Engineer: The target is a putative 2'-deoxynucleoside 5'-phosphate N-hydrolase 1 from Methanosarcinaceae: MKVFFSGSIRGGRELLSVYQYLCTLIASLGHKVLSEHVADSELENIESLMTEQEIFARDMSLLEHSECLIAEVTIPSIGVGYEICSAVQRNMPVLCLYKAGSNVSAMIQGNPGVIVQQYSAMEDLKIILASFFQHVGQKYVDNG

The starting design is an antibody Fv: VH: EVTLKESGPALVKPTQTLTLTCTFSGFSLSDADSIVGWIRQPPGKALEWLANIVWFDIKLYNPSLKNRLTISKDTSKNQVVLTMTNMDPVDTATYYCARVSTNYLDVWGQGTMVTVSS VL: DIQMTQSPSSLSASVGDRVTITCLASEDIYGYLAWYQQKPGKAPKLLIYAARVLQSGVPSRFSGSGSGTDYTLTISSLQPEDFATYYCQQGDYSSMTFGGGTKVEIK

Modelled complex:
């Protein structure tokens, strides 16, 4: 599947290593991350050559070409929230991941269009992702 | 300063297994964003990606070669090892290891020439 | 399985010339394109990543452009040290594909 991965950029980069792990794990499960820049340590240099309008257009184009959205939502981010909402309105499958003990917004936790899963250890993420892709793959086979 | 260096045999006979070692410094595969990849280049031909290894031991292989390739790491020695089984004369190439930044190769080793012939 | 078609395969140019090299992807690569320079007997060197970002230490006469499937490397004023072979490359977290190369020779 083509995946839009969403994680905090301007809300903070403390979880960059988790974003990188998730993107490589998605790839190792046989799927393609279109929003590769989200986990790129050089993102500031990449975006320094872009206007705000260009960044928005790129991210929306990547979302439009994606078949599902996977977000890490531990760090609050307006951009992540916007992308989740956009994906739900497009009827895309959405998975939101957060670290156990984090205070995640009701706009995510209470959203019926989103699958929400907490994780405590990095090993949990592989199981959660595999289950999500199995679920989504079965739904798409039935529609197809 | 980030450096990588390839080592291994210069000559391999057909059907043998090639083992190449990449020794690097200036970064560690225990670092969150560290990826090491292997690329080869037959004489006078284009570059071909072989494999990547990521921290947490995630391994990615070129699908056309995946049955012949194994990549592993020794973090304590700052080494990555590539093995390639059933070598053939068409596998004659310069073999490079490189640091991968997301999806591009920002620092390359000098390469090691491997010739496959009887 | 993204195929990268690079053109021309070779070109001859003089010092001071403007040189343009084109790379065509078989499908949209969303700007995830890198350019490399390789001199004979040497390893490739990264010039440009993300289609248009210059790697640290690369002269400003090098520039990258393009989107979708069509990408271009430009050398605005060719210098003696720029005679080399140039490769484009697309990649994601799962695979990488290189173009066939463009050899830039002295006219």
């Amino acid at each position: 599947m083509k995946v839009f991965f969403s994680g905090s950029i301007r809300g903070g980069r403390e979880l960059l290593s988790v974003y990188q792990y998730l993107c490589t794990l998605i790839a190792s499960l046989g799927h393609k991350v279109l929003s590769e820049h989200v986990a790129d340590s050089e993102l500031e240099n990449i975006e320094s050559l872009m206007t705000e309008q260009e960044i928005f257009a790129r991210d929306m184009s990547l979302l439009e070409h994606s078949e599902c959205l996977i977000a890490e939502v531990t760090i609050p981010s307006i951009g992540v929230g916007y992308e989740i909402c956009s994906a739900v309105q497009r009827n895309m499958p959405v998975l939101c991941l957060y670290k156990a003990g984090s205070n995640v917004s009701a706009m995510i936790q209470g959203n019926p269009g989103v699958i929400v899963q907490q994780y405590s250890a990095m090993e949990d993420l592989k199981i959660i992702l595999a289950s999500f892709f199995q679920h989504v793959g079965q739904k798409y086979v039935d529609n197809g | 300063e980030v450096t990588l260096k390839e080592s291994g045999p210069a000559l391999v006979k057909p059907t043998q297994t090639l083992t190449l070692t990449c020794t690097f410094s200036g970064f560690s595969l225990s670092d969150a964003d560290s990826i090491v990849g292997w690329i080869r280049q037959p004489p006078g031909k284009a570059l071909e990606w072989l494999a990547n290894i990521v921290w947490f031991d995630i391994k990615l292989y070129n699908p056309s070669l995946k049955n012949r390739l194994t990549i592993s790491k020794d973090t304590s020695k700052n080494q990555v090892v590539l093995t390639m089984t059933n070598m053939d004369p068409v596998d004659t190439a310069t073999y490079y290891c490189a640091r991968v930044s997301t999806n591009y190769l920002d620092v390359w080793g000098q390469g090691t020439m491997v010739t496959v012939s009887s | 399985d993204i195929q990268m078609t690079q053109s021309p395969s070779s070109l001859s140019a003089s010092v001071g010339d403007r040189v343009t090299i084109t790379c065509l992807a078989s499908e949209d690569i969303y700007g995830y394109l890198a350019w490399y320079q390789q001199k004979p007997g040497k390893a490739p060197k990264l010039l440009i990543y993300a289609a248009r970002v210059l790697q640290s230490g690369v002269p400003s006469r090098f520039s990258g452009s393009g989107s979708g499937t069509d990408y271009t490397l430009t050398i605005s004023s060719l210098q003696p040290e720029d005679f080399a072979t140039y490769y484009c490359q697309q990649g994601d977290y799962s695979s990488m594909t290189f173009g066939g190369g463009t050899k830039v020779e002295i006219k």

How does it sit?

Analyst: Every structure and outcome here is computed, with nothing measured in a lab. Numbering runs sequentially along each chain. CDR-H2 lies against the target helix carrying Y21, T24 and S28. VH N103, VL Y32 and VL Y93 gather around target E36, while VL Y49 and CDR-L2 cover the target stretch from E42 to L49.

Engineer: Is VH N103->R a gain, a loss or neutral for binding?

Analyst: A large predicted loss. The asparagine, in CDR-H3, hydrogen bonds to target E36. Arginine might seem a natural partner for glutamate, but this variant cannot be placed reliably on the target. The longer side chain may not fit, though no contacts can confirm that.

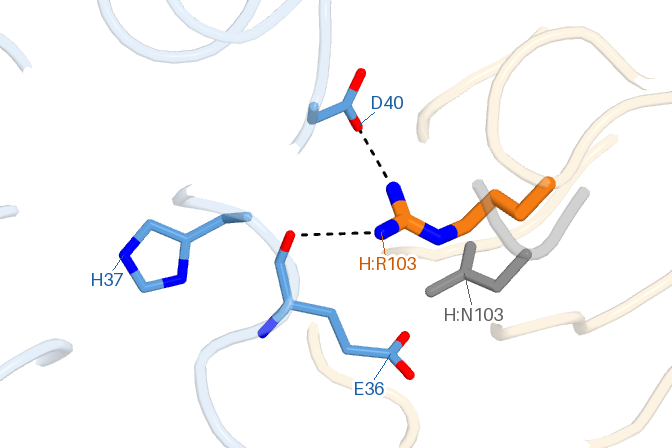
VH N103->R near target E36, H37 and D40, with the old side chain gray, the new one orange and target residues blue. Dashes in these pictures mark polar contacts in a single prediction; the discussion ignores those that don't recur across predictions.

Engineer: Is VL Y49->N a favourable change?

Analyst: No, it is predicted to be strongly unfavourable. This framework tyrosine hydrogen bonds to target E42 and rests against both E42 and I46. With asparagine, no trustworthy binding arrangement emerges. Presumably a short amide cannot replace the ring's reach and surface.

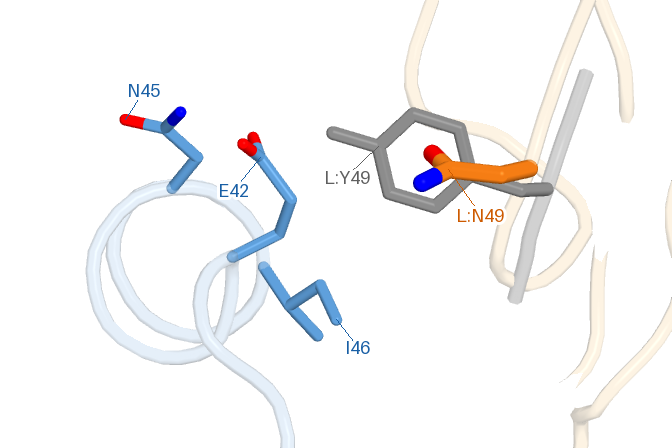
VL Y49->N with target E42, N45 and I46.

Engineer: Does VH F56->H bind more tightly or more loosely than the parent sequence?

Analyst: More tightly, in the prediction, so it is carried forward. Phenylalanine at this CDR-H2 position lies against target Y21. Histidine keeps that contact and also meets target M122. A smaller, more polar ring may suit this spot, though the added contact need not be the cause.

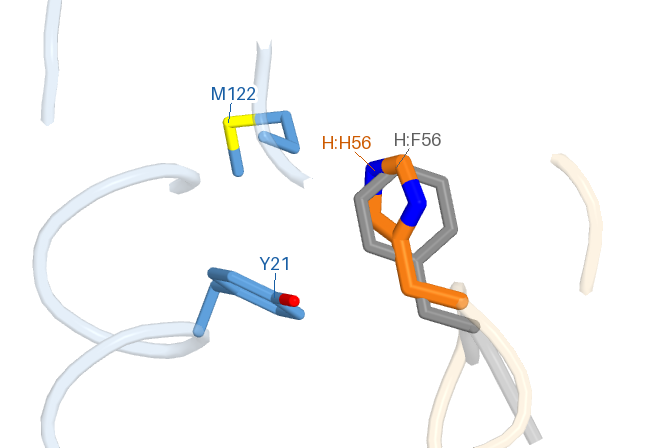
VH F56->H beside target Y21 and M122.

Engineer: Is VH L60->F predicted to strengthen or weaken binding?

Analyst: To strengthen it, and it joins the parent sequence. Both side chains reach from CDR-H2 to target A27 and S28, but a flat ring plausibly covers these small helix residues better. Other contacts shift too: VL Y93 gains a hydrogen bond to the target C23 backbone, while VH T102 loses one to target D40.

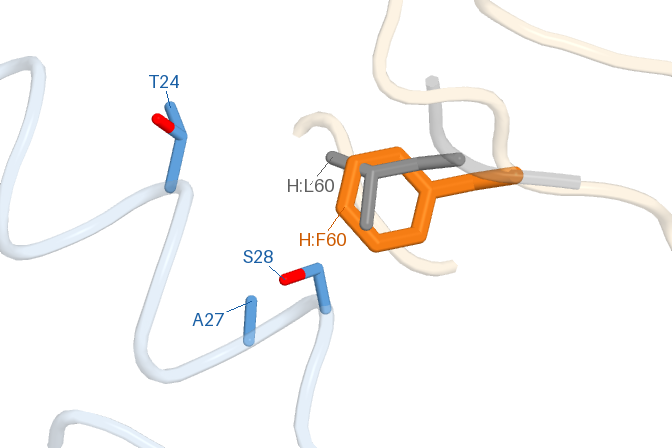
VH L60->F with target T24, A27 and S28.

Engineer: Is VL Y93->T likely to hurt the interaction?

Analyst: Yes, it is expected to hurt. The CDR-L3 tyrosine leans on target T24 and hydrogen bonds to the backbone of target C23 and T24. Threonine makes no lasting contact. It has a hydroxyl too, but apparently cannot carry it as far as the helix.

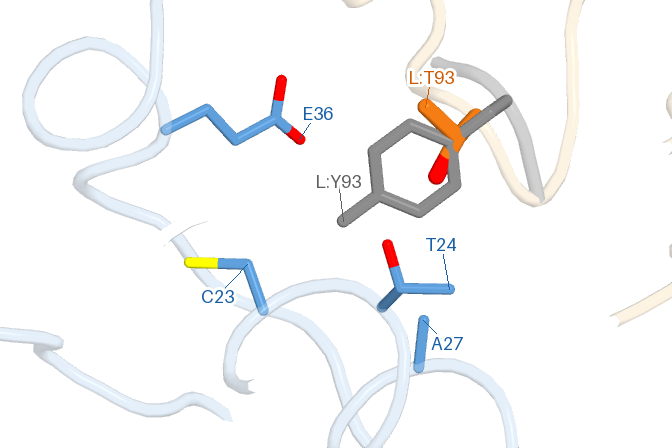
VL Y93->T with target C23, T24, A27 and E36.

Engineer: How would you label VL D92->I: gain, loss or neutral?

Analyst: A large computed loss. This CDR-L3 aspartate forms a salt bridge with target K32, despite sitting near the like charge of target E36. Isoleucine only grazes E36, and neighbouring VL Y93 loses its hold on the helix. The salt bridge, and perhaps the loop's positioning, seem to outweigh any relief from repulsion.

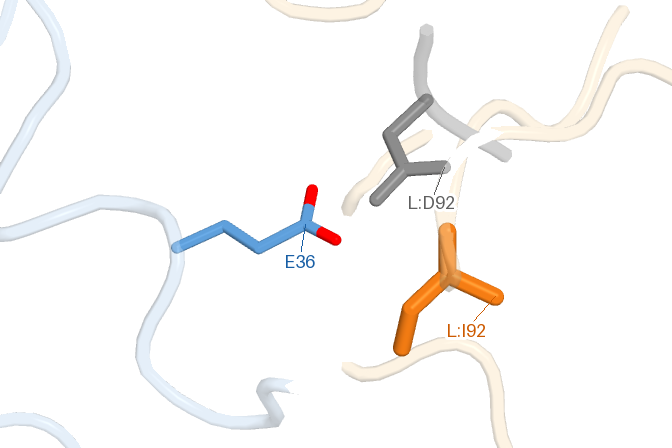
VL D92->I near target E36, with the old binder laid onto the new pose.

Engineer: Is the VL Y30->D variant a tighter or looser binder?

Analyst: Looser, as modelled. The CDR-L1 tyrosine spans target L34, L62 and H65, whereas aspartate merely brushes L62. VL Y32 also loses its contacts with target E36. A short, charged side chain is probably a poor match for this largely nonpolar patch.

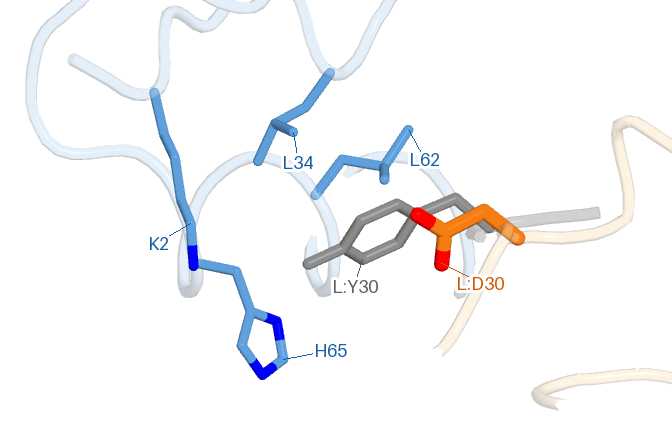
VL Y30->D with target K2, L34, L62 and H65.

Engineer: Should VH F60->D strengthen or weaken binding?

Analyst: It is predicted to weaken it. The ring's contact with target A27 and S28 disappears, and aspartate finds no stable partner. That fits the idea that this position needs nonpolar bulk.

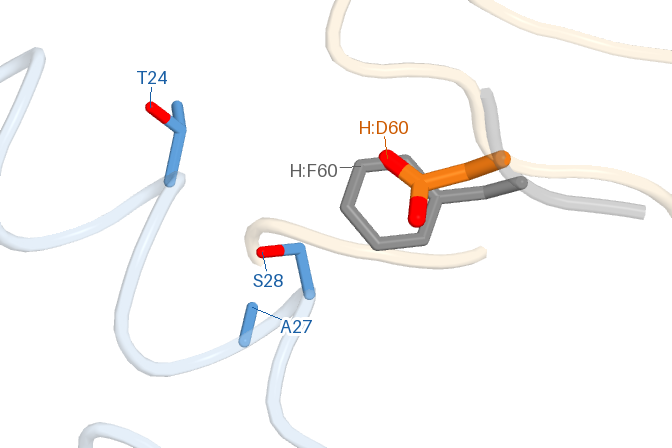
VH F60->D with target T24, A27 and S28.

Engineer: Is the reversion VH H56->F favourable?

Analyst: No, the prediction is unfavourable, matching the earlier comparison. In the parent sequence, histidine now touches target Y21 and hydrogen bonds to target T24. Phenylalanine keeps Y21 and reaches target M122, but cannot form that bond. Since either ring can touch M122, histidine's polarity or size is the likelier advantage.

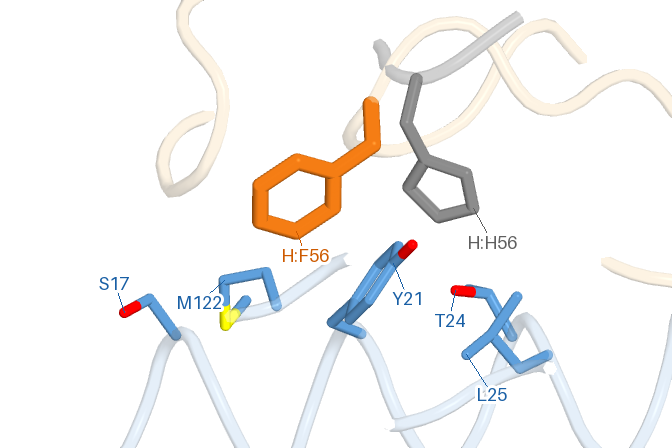
VH H56->F with target Y21, T24 and M122.

Engineer: Would VH F60->T hurt the interaction?

Analyst: Yes, predicted binding falls. Threonine gives up the contacts with target A27 and S28 and settles on nothing else. Because it is uncharged, insufficient reach looks like the problem it shares with aspartate.

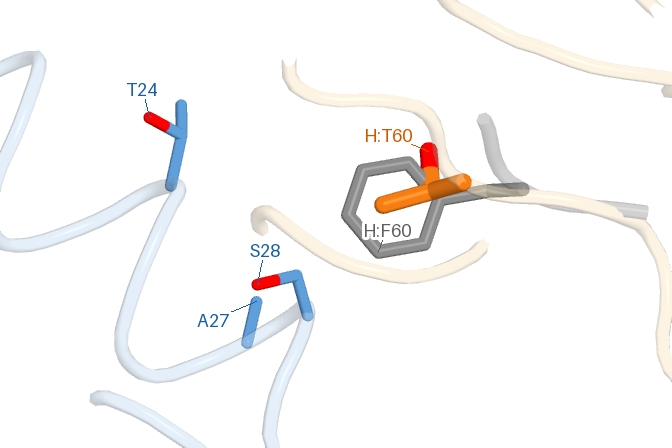
VH F60->T with target T24, A27 and S28.

Engineer: Gain, loss or neutral for VH Y104->R?

Analyst: A predicted gain, and the substitution enters the parent sequence. The CDR-H3 tyrosine only skims target E42, while arginine forms a salt bridge with target D40. Pairing with that acid appears to put an underused position to work, even though VL Y49 loses its hydrogen bond to target E42.

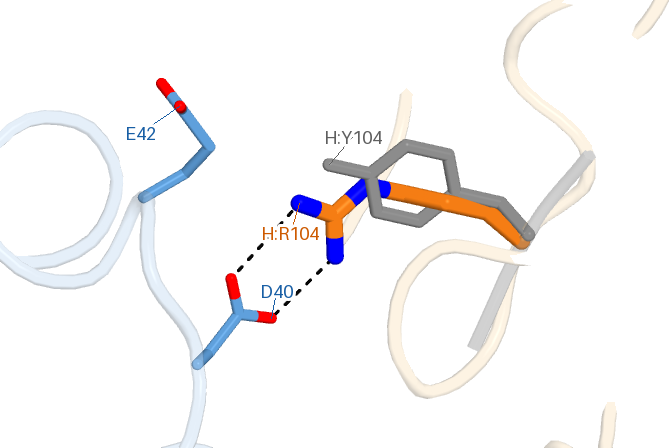
VH Y104->R beside target D40 and E42.

Engineer: Is VH I58->Y favourable for binding?

Analyst: It is computed to be neutral, so isoleucine stays. Either residue at this CDR-H2 position sits against target T24, L25 and S28. The larger ring seems to fit without finding a new partner.

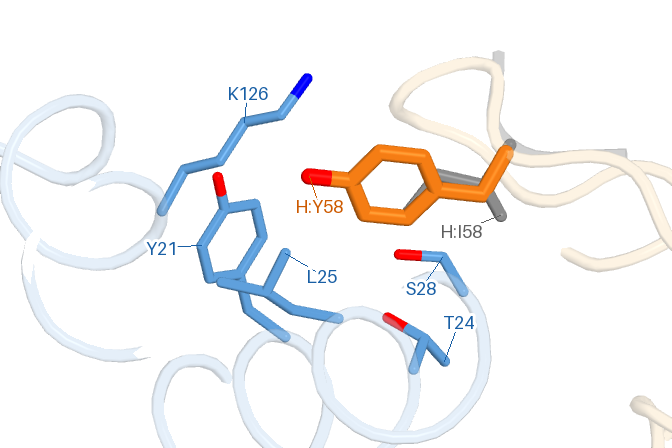
VH I58->Y with target Y21, T24, L25, S28 and K126.

Engineer: Relative to the parent sequence, is VL V53->T tighter or looser?

Analyst: Neither; predicted affinity is about the same, and valine stays. From CDR-L2, valine touches target N45, I46 and L49. The similarly shaped threonine keeps N45 and L49, suggesting that this position's contact with I46 matters little.

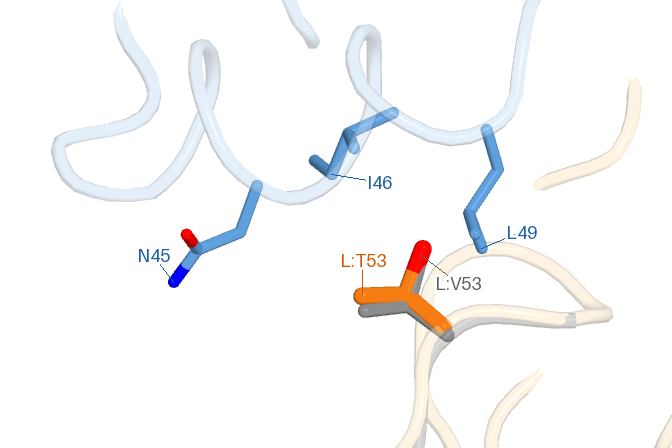
VL V53->T with target N45, I46 and L49.

Engineer: Does VH V54->Y strengthen or weaken binding?

Analyst: Neither; modelled binding holds about level, and the parent sequence stands. Both residues contact target T24 from CDR-H2. Shifts elsewhere may cancel out: VH T102 gains a hydrogen bond to target D40, while VL Y93 loses one to the target C23 backbone.

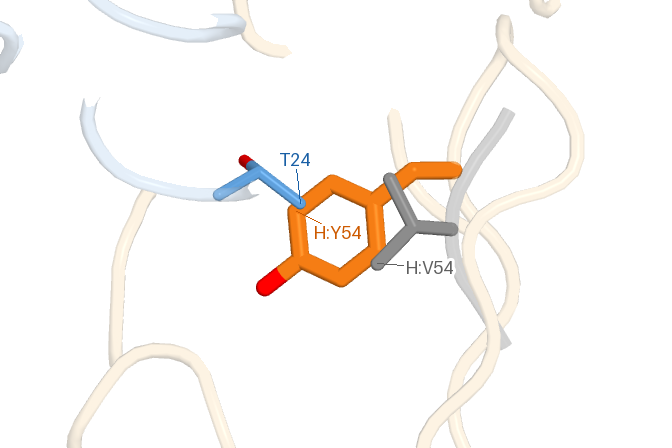
VH V54->Y beside target T24.

Engineer: Which design ranks best overall?

Analyst: The one combining VH F56->H, L60->F and Y104->R, with VL unchanged. Its interface is modelled with confidence, and its predicted binding is far better than the starting design's.

Its sequence is: VH: EVTLKESGPALVKPTQTLTLTCTFSGFSLSDADSIVGWIRQPPGKALEWLANIVWHDIKFYNPSLKNRLTISKDTSKNQVVLTMTNMDPVDTATYYCARVSTNRLDVWGQGTMVTVSS VL: DIQMTQSPSSLSASVGDRVTITCLASEDIYGYLAWYQQKPGKAPKLLIYAARVLQSGVPSRFSGSGSGTDYTLTISSLQPEDFATYYCQQGDYSSMTFGGGTKVEIK

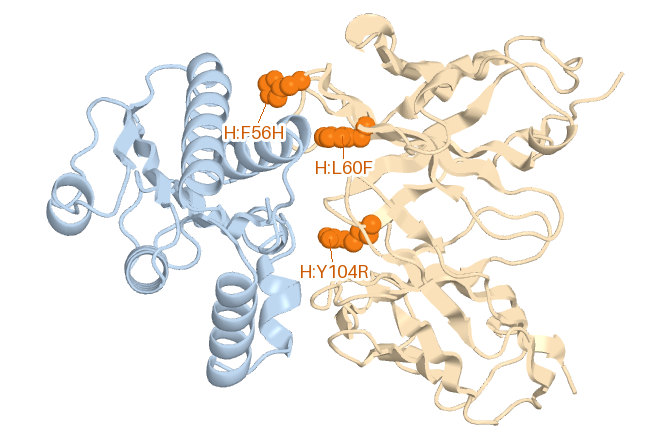
The whole final complex, with the target pale blue, the binder pale orange and side chains that differ from the start as orange spheres.

Engineer: What does this target want from a binder?

Analyst: Along the target helix from Y21 to S28, the predictions favour histidine over phenylalanine at VH 56, a broad nonpolar ring at VH 60, and a tyrosine at VL 93 that reaches the backbone. They also favour keeping VL Y30 on the patch around target L62, and VL Y49 against target E42 and I46.

The target's charged residues appear to need precisely placed partners: VH N103 for E36, VH R104 for D40, and VL D92 for K32. Positive charge alone is not enough, since arginine is predicted to help at VH 104 and to do severe harm one position earlier.

The predictions argue against replacing the contacting rings at VH 60 or VL 30, 49 and 93 with short polar side chains, and against trading the VL D92 salt bridge for a hydrophobic residue. VH 54, VH 58 and VL 53 look more tolerant, accepting the substitutions tried with no clear computed gain or loss.